How does a small helical protein grip a surface that is partly greasy and partly polar? Our target, an MD-2-related lipid-recognition domain-containing protein from Decapoda, offers hydrophobic side chains on strands and loops, mixed with acidic groups and exposed backbone. Covering the former is generally favorable, while covering the latter means replacing their hydrogen bonds to water. Every structure and binding outcome here is computed rather than measured.

The target sequence: MRGFFLVLLCWAAADASTLFQDCGSVGSDVELNVEGCTMPPCQLKRGEVVDVNFKFTSSKDSTGLEIEALANIGGIEFPWVGIDTNGCHYTSCPISAGSHVDWTLPVEILNEYPAISVVVTFKLVDDSGSSQACALLPATII

The starting binder: DEAAELKIQVMMVIEALSKRYPKSEEFRELKERLIERLEGGEDLSEEELKEMLRQLRDFIIENQ

The two are predicted to dock like this:
């Protein structure tokens, strides 16, 4: 019967999160959802606010989380300006080992940003300096 | 050409930061030094252009 066709449809429909390349997450079950983006490169329109959501299971107790967002330009990593780096403003801290963290940051795509294609590195860093979640994401600023 | 691409990237970052920090005297001084070198007629090496990018990055880190 049509089991092969249904499997293909289910596979495509089940992937609603954003595809990314893991860069050393020490947390588990890491999911990324960049608003409006399933398949990179993500189109980031200047003048808009884009919600960036991470979900993960923490590997340790942590009193805090810090967001690092970096753009690689010419081999140099630039911090993403205008971002609130205190992750505790967007989830409950402290975080317990084994707990599920659901974290969302509204990111303003500033009109000052150049219209370029970059690879963005998103990290959620715990109080020991480890990246509980680390994602590489190709993006195009439009 | 790597150096040509890096030069374009330096200029694009300078332009973006000029819009972000229009009243920063520190940035204006940095920008003037970088533009003088970029327009000075010299062939700038890949490493010299990357150093300019690092100076621009360091400005962002210190003024975030």
């Amino acid at each position: 019967m049509r089991g092969f066709f249904l499997v293909l449809l289910c596979w495509a429909a089940a992937d609603a999160s954003t595809l990314f390349q893991d860069c050393g997450s020490v947390g588990s079950d890491v999911e990324l959802n960049v608003e409006g983006c399933t398949m990179p490169p993500c189109q980031l329109k200047r003048g808009e606010v884009v919600d960036v959501n991470f979900k993960f299971t923490s590997s340790k107790d942590s009193t805090g989380l810090e967001i690092e967002a970096l753009a690689n330009i010419g081999g140099i990593e630039f911090p993403w300006v205008g971002i609130d780096t205190n992750g505790c403003h967007y989830t409950s801290c402290p975080i317990s080992a084994g707990s599920h963290v659901d974290w969302t940051l509204p990111v303003e795509i500033l009109n000052e940003y150049p219209a370029i294609s970059v690879v963005v590195t998103f990290k959620l860093v715990d109080d020991s300096g480890s990246s509980q979640a680390c994602a590489l994401l190709p993006a195009t600023i439009i | 050409d790597e150096a040509a691409e890096l030069k374009i990237q330096v200029m694009m970052v300078i332009e973006a930061l000029s819009k972000r920090y229009p009243k920063s005297e520190e940035f204006r001084e940095l920008k003037e030094r970088l533009i003088e070198r970029l327009e000075g007629g010299e062939d700038l090496s890949e490493e010299e252009l990357k150093e300019m990018l690092r100076q621009l990055r360091d400005f962002i880190i210190e003024n975030q």

The binder meets the target through helices 1 and 3. Residues we name up to position 64 are the binder's, and higher numbers are the target's. Each mutant is built on the best design so far, the template.

Is a mutant with Q9E, M12E and K50R predicted to bind more strongly? On helix 1, Q9 touches I73 and hydrogen-bonds to the G74 backbone, while M12 rests on P114 and I116. K50, on helix 3, grazes G74 and I76. Yes, it appears stronger and becomes the template. R50 now bonds to G74, E9 keeps I73 and E12 keeps I116. New contacts join A16 to P114, R20 to V81 and L53 to I73, suggesting closer seating, though no single substitution can take credit.

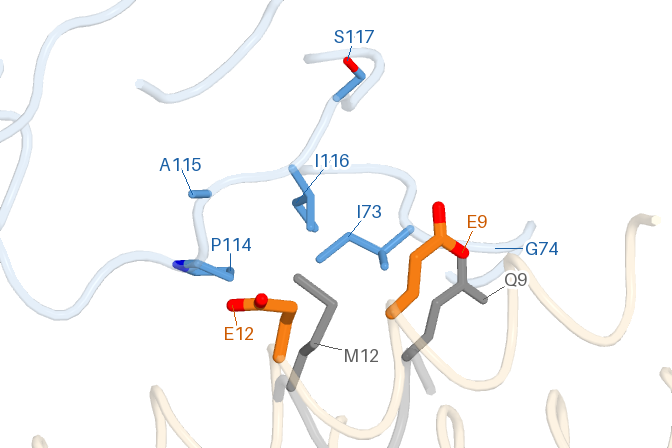
M12E and Q9E near target I73, G74, P114 and I116, with old side chains gray, new ones orange and target residues blue. The close-ups each come from a single predicted structure, whose polar contacts are dashed; the text counts only contacts that most of the models share.

Should we expect E9Y, E12Q and R57W to leave binding intact? E9 touches I73, E12 touches I116, and R57 lies across I76, E77 and F78 on helix 3's side of the site. No, the prediction is far worse. No reliable bound arrangement emerges, so we can only suspect that bulky rings fit poorly or that the lost charges matter.

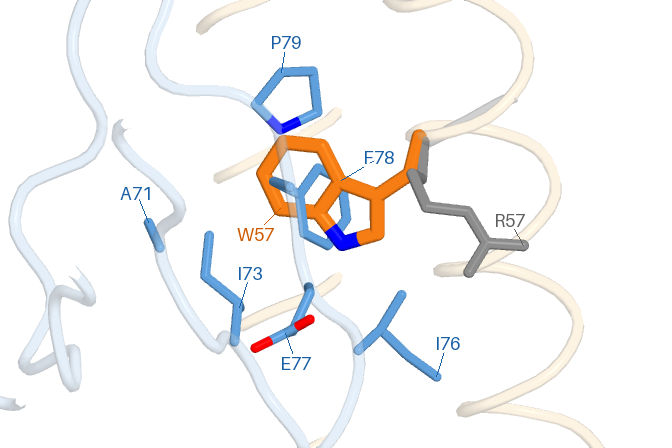
R57W, laid onto the template's pose, beside target I76, E77 and F78.

Does L56Y, replacing a helix 3 leucine that packs against F78, tighten predicted binding? No, it loosens it greatly. Tyrosine hardly reaches F78, although E9 gains a bond to the G74 backbone. Leucine's shape probably fits here in a way that a rigid ring cannot.

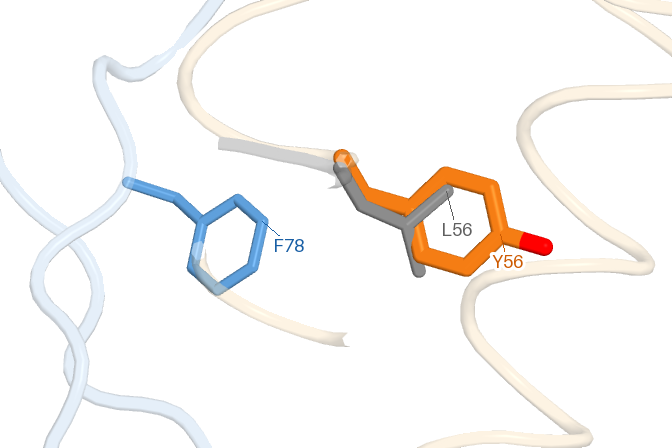
L56Y beside target F78.

Is modelled binding better with E9K, E12N and R50E? The old residues meet I73, I116 and the G74 backbone, respectively. No, it is worse. K9 and N12 keep their neighbors, but E50 only brushes G74 and I76. Glutamate cannot donate arginine's hydrogen bond, which may explain part of the loss.

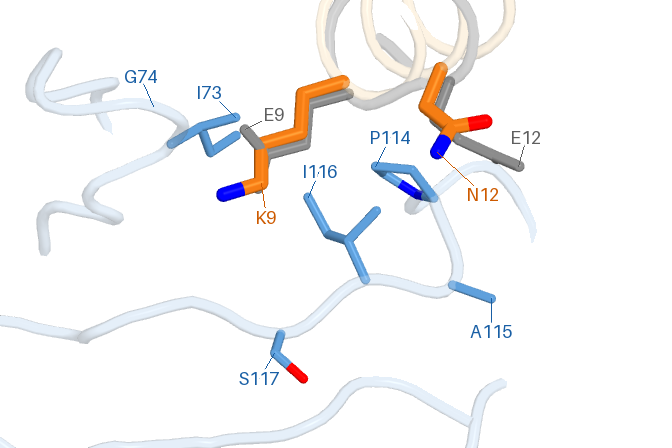
E9K and E12N near target I73, G74 and I116.

Are E12I, R50T and L56F predicted to strengthen binding? They replace the residues on I116, the G74 backbone and F78. No, it appears much weaker. I12 covers P114 and I116, and T50 touches I76, but F56 scarcely meets F78 and L53 leaves I73. The G74 bond passes from position 50 to E9. A ring at 56 is again a suspect, though it is not isolated here.

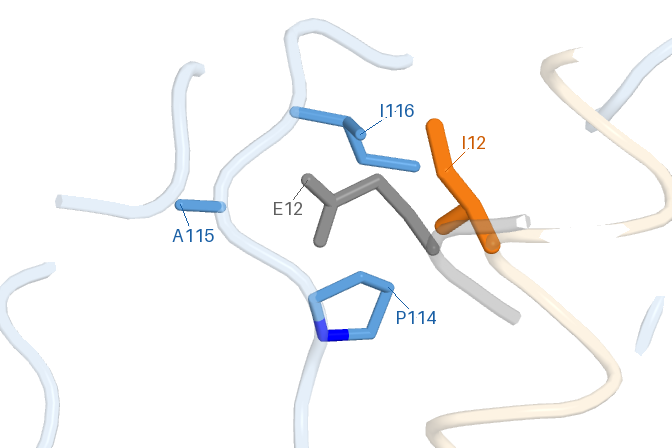
E12I beside target P114, A115 and I116.

Should we expect E9Q, E12M and Q55E to change binding? The first two restore the starting residues at I73 and I116, while Q55 on helix 3 has no lasting target contact. Yes, the prediction changes for the worse. M12 regains P114, but A16 loses it and L53 loses I73. Since R50 remains, arginine alone probably does not account for the earlier gain.

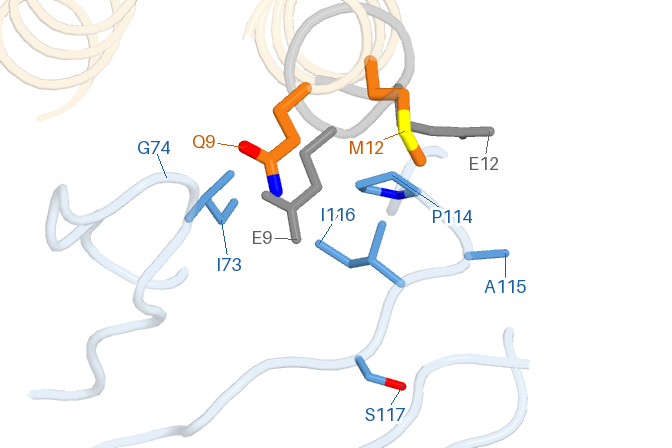
E12M and E9Q near target I73, P114 and I116.

Do E9M, E12V and L56A, at the contacts with I73, I116 and F78, give tighter predicted binding? No, much looser. M9 and A56 keep their partners and V12 shifts to P114, while R20 leaves V81 and L53 leaves I73. Alanine may underfill leucine's space, and greasier residues on helix 1 bring no rescue.

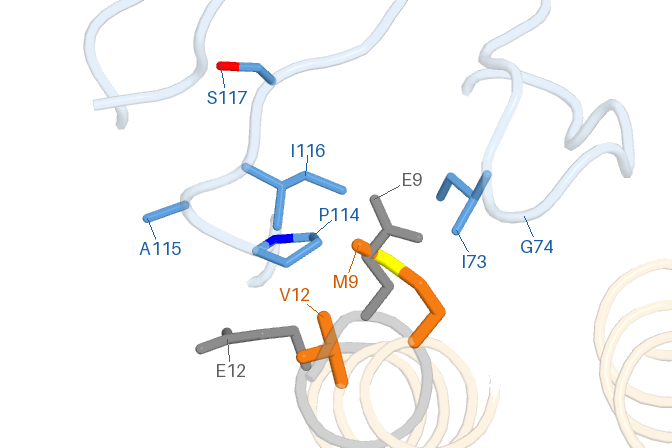
E9M and E12V near target I73, P114 and I116.

Is modelled binding better with Q55E alone, at a position that stays clear of the target? No, it is about the same, and we keep the template. E55 stays clear too. This points to positions 9 and 12 as the source of the loss when Q55E accompanied them.

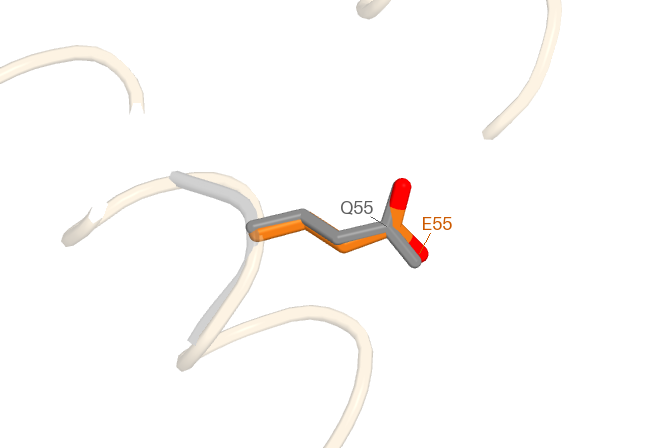
Q55E, with no target residue near enough to draw.

Is I60V, which shortens a helix 3 residue touching F78 and P79, predicted to bind more strongly? No, it appears comparable and is not kept. Valine retains only P79, and R57 slips off E77. Those lost contacts seem to contribute little.

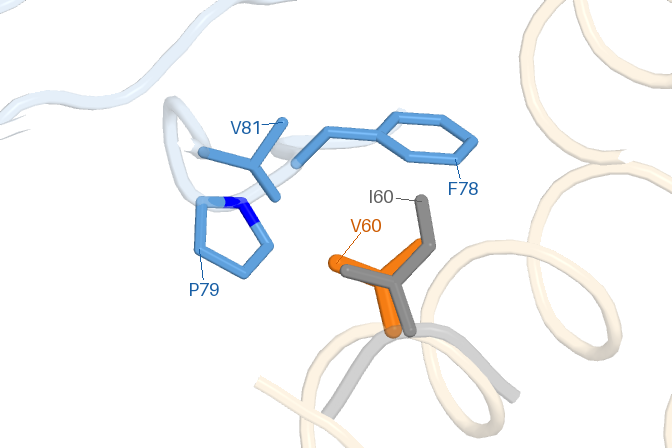
I60V near target F78, P79 and V81.

Should we expect L6Q, A16R and I60V to leave binding intact? On helix 1, L6 rests on G74 and A16 on P114, while I60 meets F78 and P79. No, the prediction worsens sharply. Q6 barely reaches G74. R16 touches Y113 and P114, and R50 adds I76, but E12 loses I116 and L53 loses I73. With I60V neutral alone, crowding at 16 or lost packing at 6 is the likelier cause.

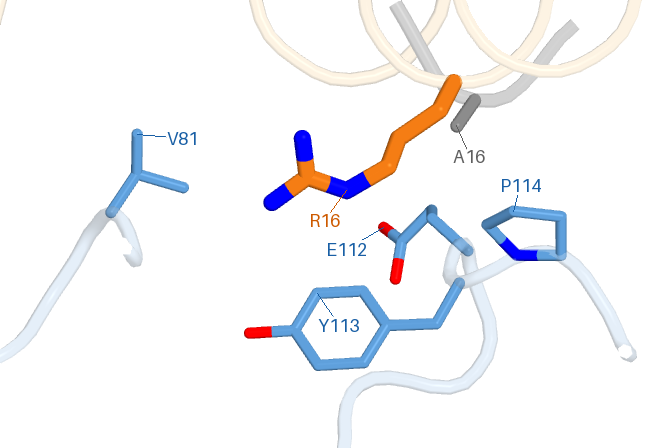
A16R near target E112, Y113 and P114.

Does I61M, where helix 3 rests on P79, tighten predicted binding? No, it is just as tight, and the template stands. Methionine also packs against P79, so either hydrophobic shape seems to serve.

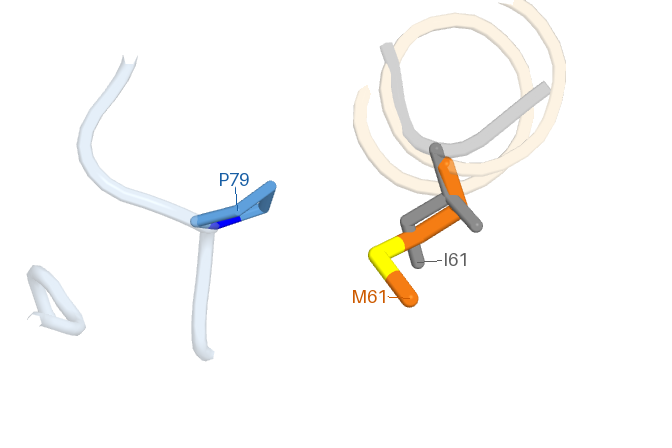
I61M beside target P79.

Is modelled binding better with E9L, E12F and I61R, replacing the residues on I73, I116 and P79? No, it is far worse. L9 adds I116 and F12 adds P114, yet R61 hardly touches P79, and the A16–P114 and L53–I73 contacts vanish. Extra hydrophobic contact in one place may disturb the seating elsewhere.

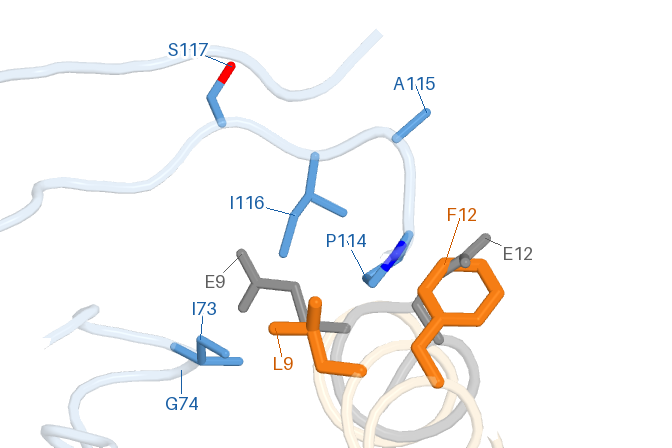
E9L and E12F near target I73, P114 and I116.

Is A16S, which adds a hydroxyl to the small residue against P114, predicted to bind more strongly? Yes, it appears stronger and becomes the template. Serine keeps P114 and hydrogen-bonds to the E112 backbone. It probably succeeds by satisfying a polar group while taking up little more room.

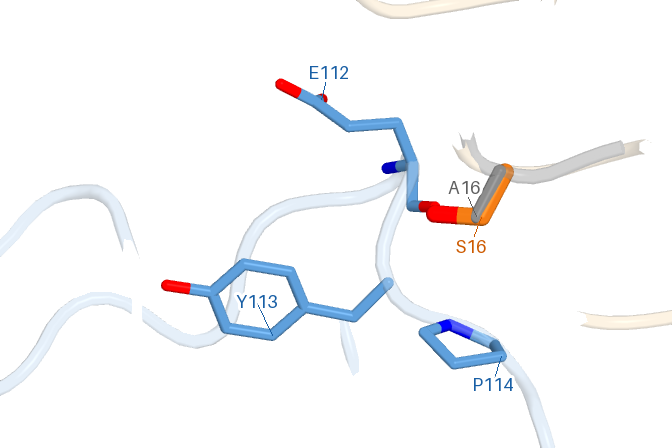
A16S beside target E112, Y113 and P114.

Should we expect R20H, R57Q and I61K to change binding? In this template, R20 on helix 1 touches V81 and forms a salt bridge with E112, R57 spans I76 to F78, and I61 covers P79. Yes, the prediction is much worse. Q57 keeps its neighbors and even bonds to the E77 backbone, but H20 only skims V81 and E112, and K61 loses steady contact. Weakened contacts at 20 and 61 may share the blame with the charge lost at 57.

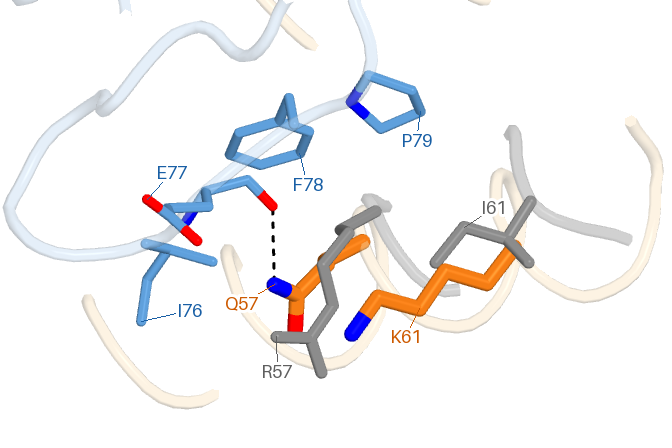
R57Q and I61K near target I76, E77, F78 and P79.

Does E12Q, which neutralizes the glutamate on I116, tighten predicted binding? No, it loosens it. Glutamine only grazes P114, A115 and I116. The two side chains are nearly the same size, so the carboxylate itself seems important, consistent with the decline in every mutant that replaces E12.

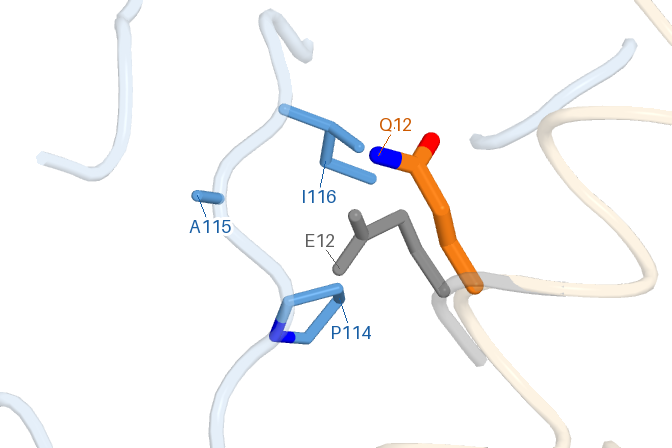
E12Q beside target P114, A115 and I116.

Is modelled binding better with S16V, L53D and R54F? S16 meets E112 and P114. On helix 3, L53 nestles among I73, G74, I76 and F78, and R54 leans on I76. No, it is far worse, and the binder finds no dependable position. Pressing aspartate's charge into a hydrophobic patch is a plausible cause, though valine also gives up serine's hydrogen bond.

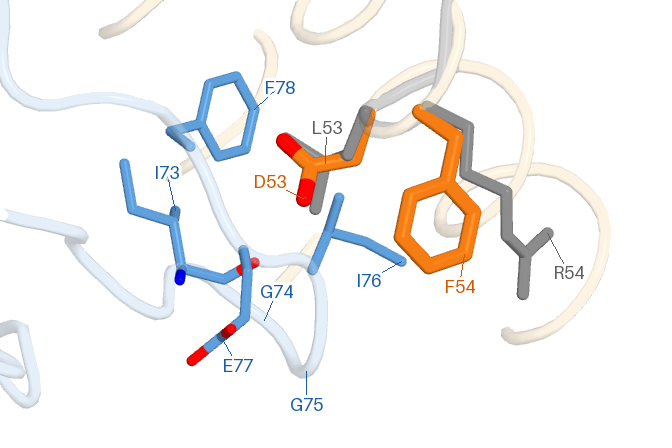
L53D and R54F, laid onto the template's pose, near target I73, I76 and F78.

Is a mutant with I8Y, R20Y and L49H predicted to bind more strongly? Neither I8 on helix 1 nor L49 on helix 3 steadily touches the target, while R20 holds V81 and E112. No, it appears comparable, so none is kept. Y8 bonds to the A115 backbone and packs on I116, and H49 stays clear. Y20 touches V81, L110, E112 and Y113 but cannot form the salt bridge, so gains and losses may cancel.

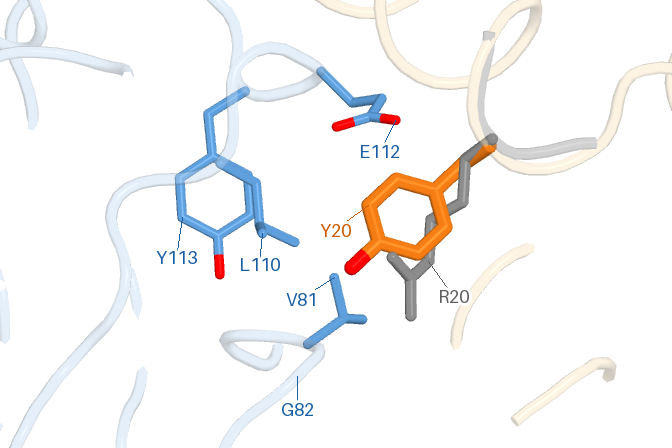
R20Y near target V81, L110, E112 and Y113.

Should we expect E9A, which trims the residue on I73, to leave binding intact? Yes, it is predicted to stay about the same, and E9 remains. Alanine only brushes I73 and I116, suggesting that glutamate matters less here than at 12.

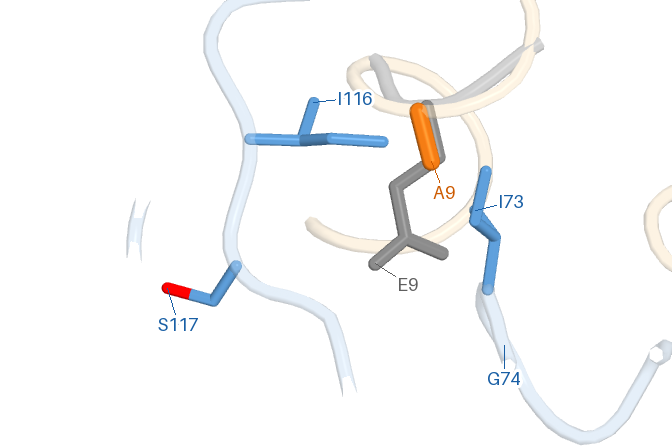
E9A near target I73, G74 and I116.

Do I8Y, L49H and I60V together tighten predicted binding? Of the old residues, only I60 steadily touches the target, at F78 and P79. Yes, they do, and all three are kept. Y8 again meets I116 and bonds to the A115 backbone, to which E12 now bonds as well. V60 holds P79, R57 leaves E77, and H49 makes no lasting contact. Adding Y8 while retaining R20 is the likeliest explanation, although I8Y is never tested alone.

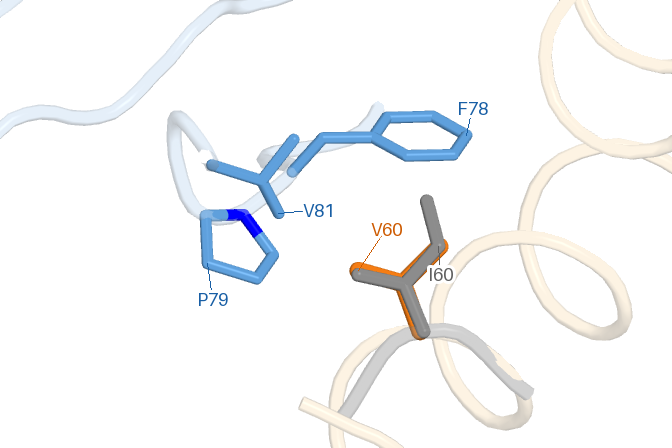
I60V near target F78, P79 and V81.

This mutant is the best overall, with a confidently modelled interface and far better predicted binding than the start. It carries I8Y, Q9E, M12E, A16S, L49H, K50R and I60V.

Its sequence: DEAAELKYEVMEVIESLSKRYPKSEEFRELKERLIERLEGGEDLSEEEHREMLRQLRDFVIENQ

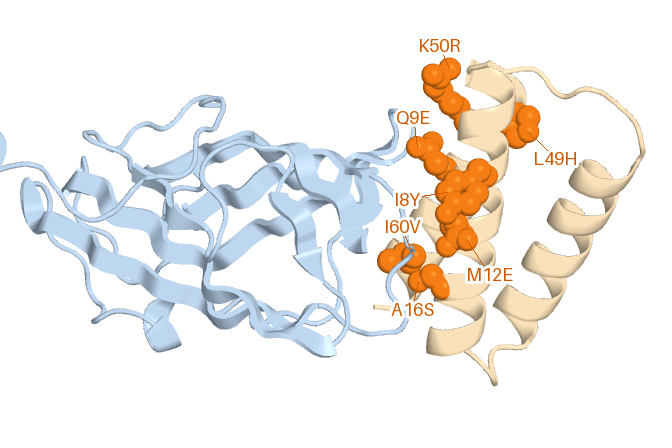
The final complex, with the target pale blue, the binder pale orange and side chains that differ from the start as orange spheres.

So what does this target want? On its hydrophobic strands, the predictions favor aliphatic side chains: L53 against I73, I76 and F78, leucine at 56 against F78, isoleucine or valine at 60, and isoleucine or methionine at 61 against P79. L6, V13, R54 and R57 also line this surface, but none is tested alone.

Along the loops, the predictions favor well-placed polar groups. The clearest cases are glutamate at 12, beside A115 and I116, and serine at 16, bonding to the E112 backbone. With less certainty, they favor Y8 at A115, R50 at G74 and R20 paired with E112. Position 9 tolerates alanine, and 55 tolerates an acid.

They argue against rings at 56 and against replacing E12, even with a hydrophobic residue that touches more of the target. From combined substitutions only, they also caution against alanine at 56, bulk at 16, and charge at 53 or 61.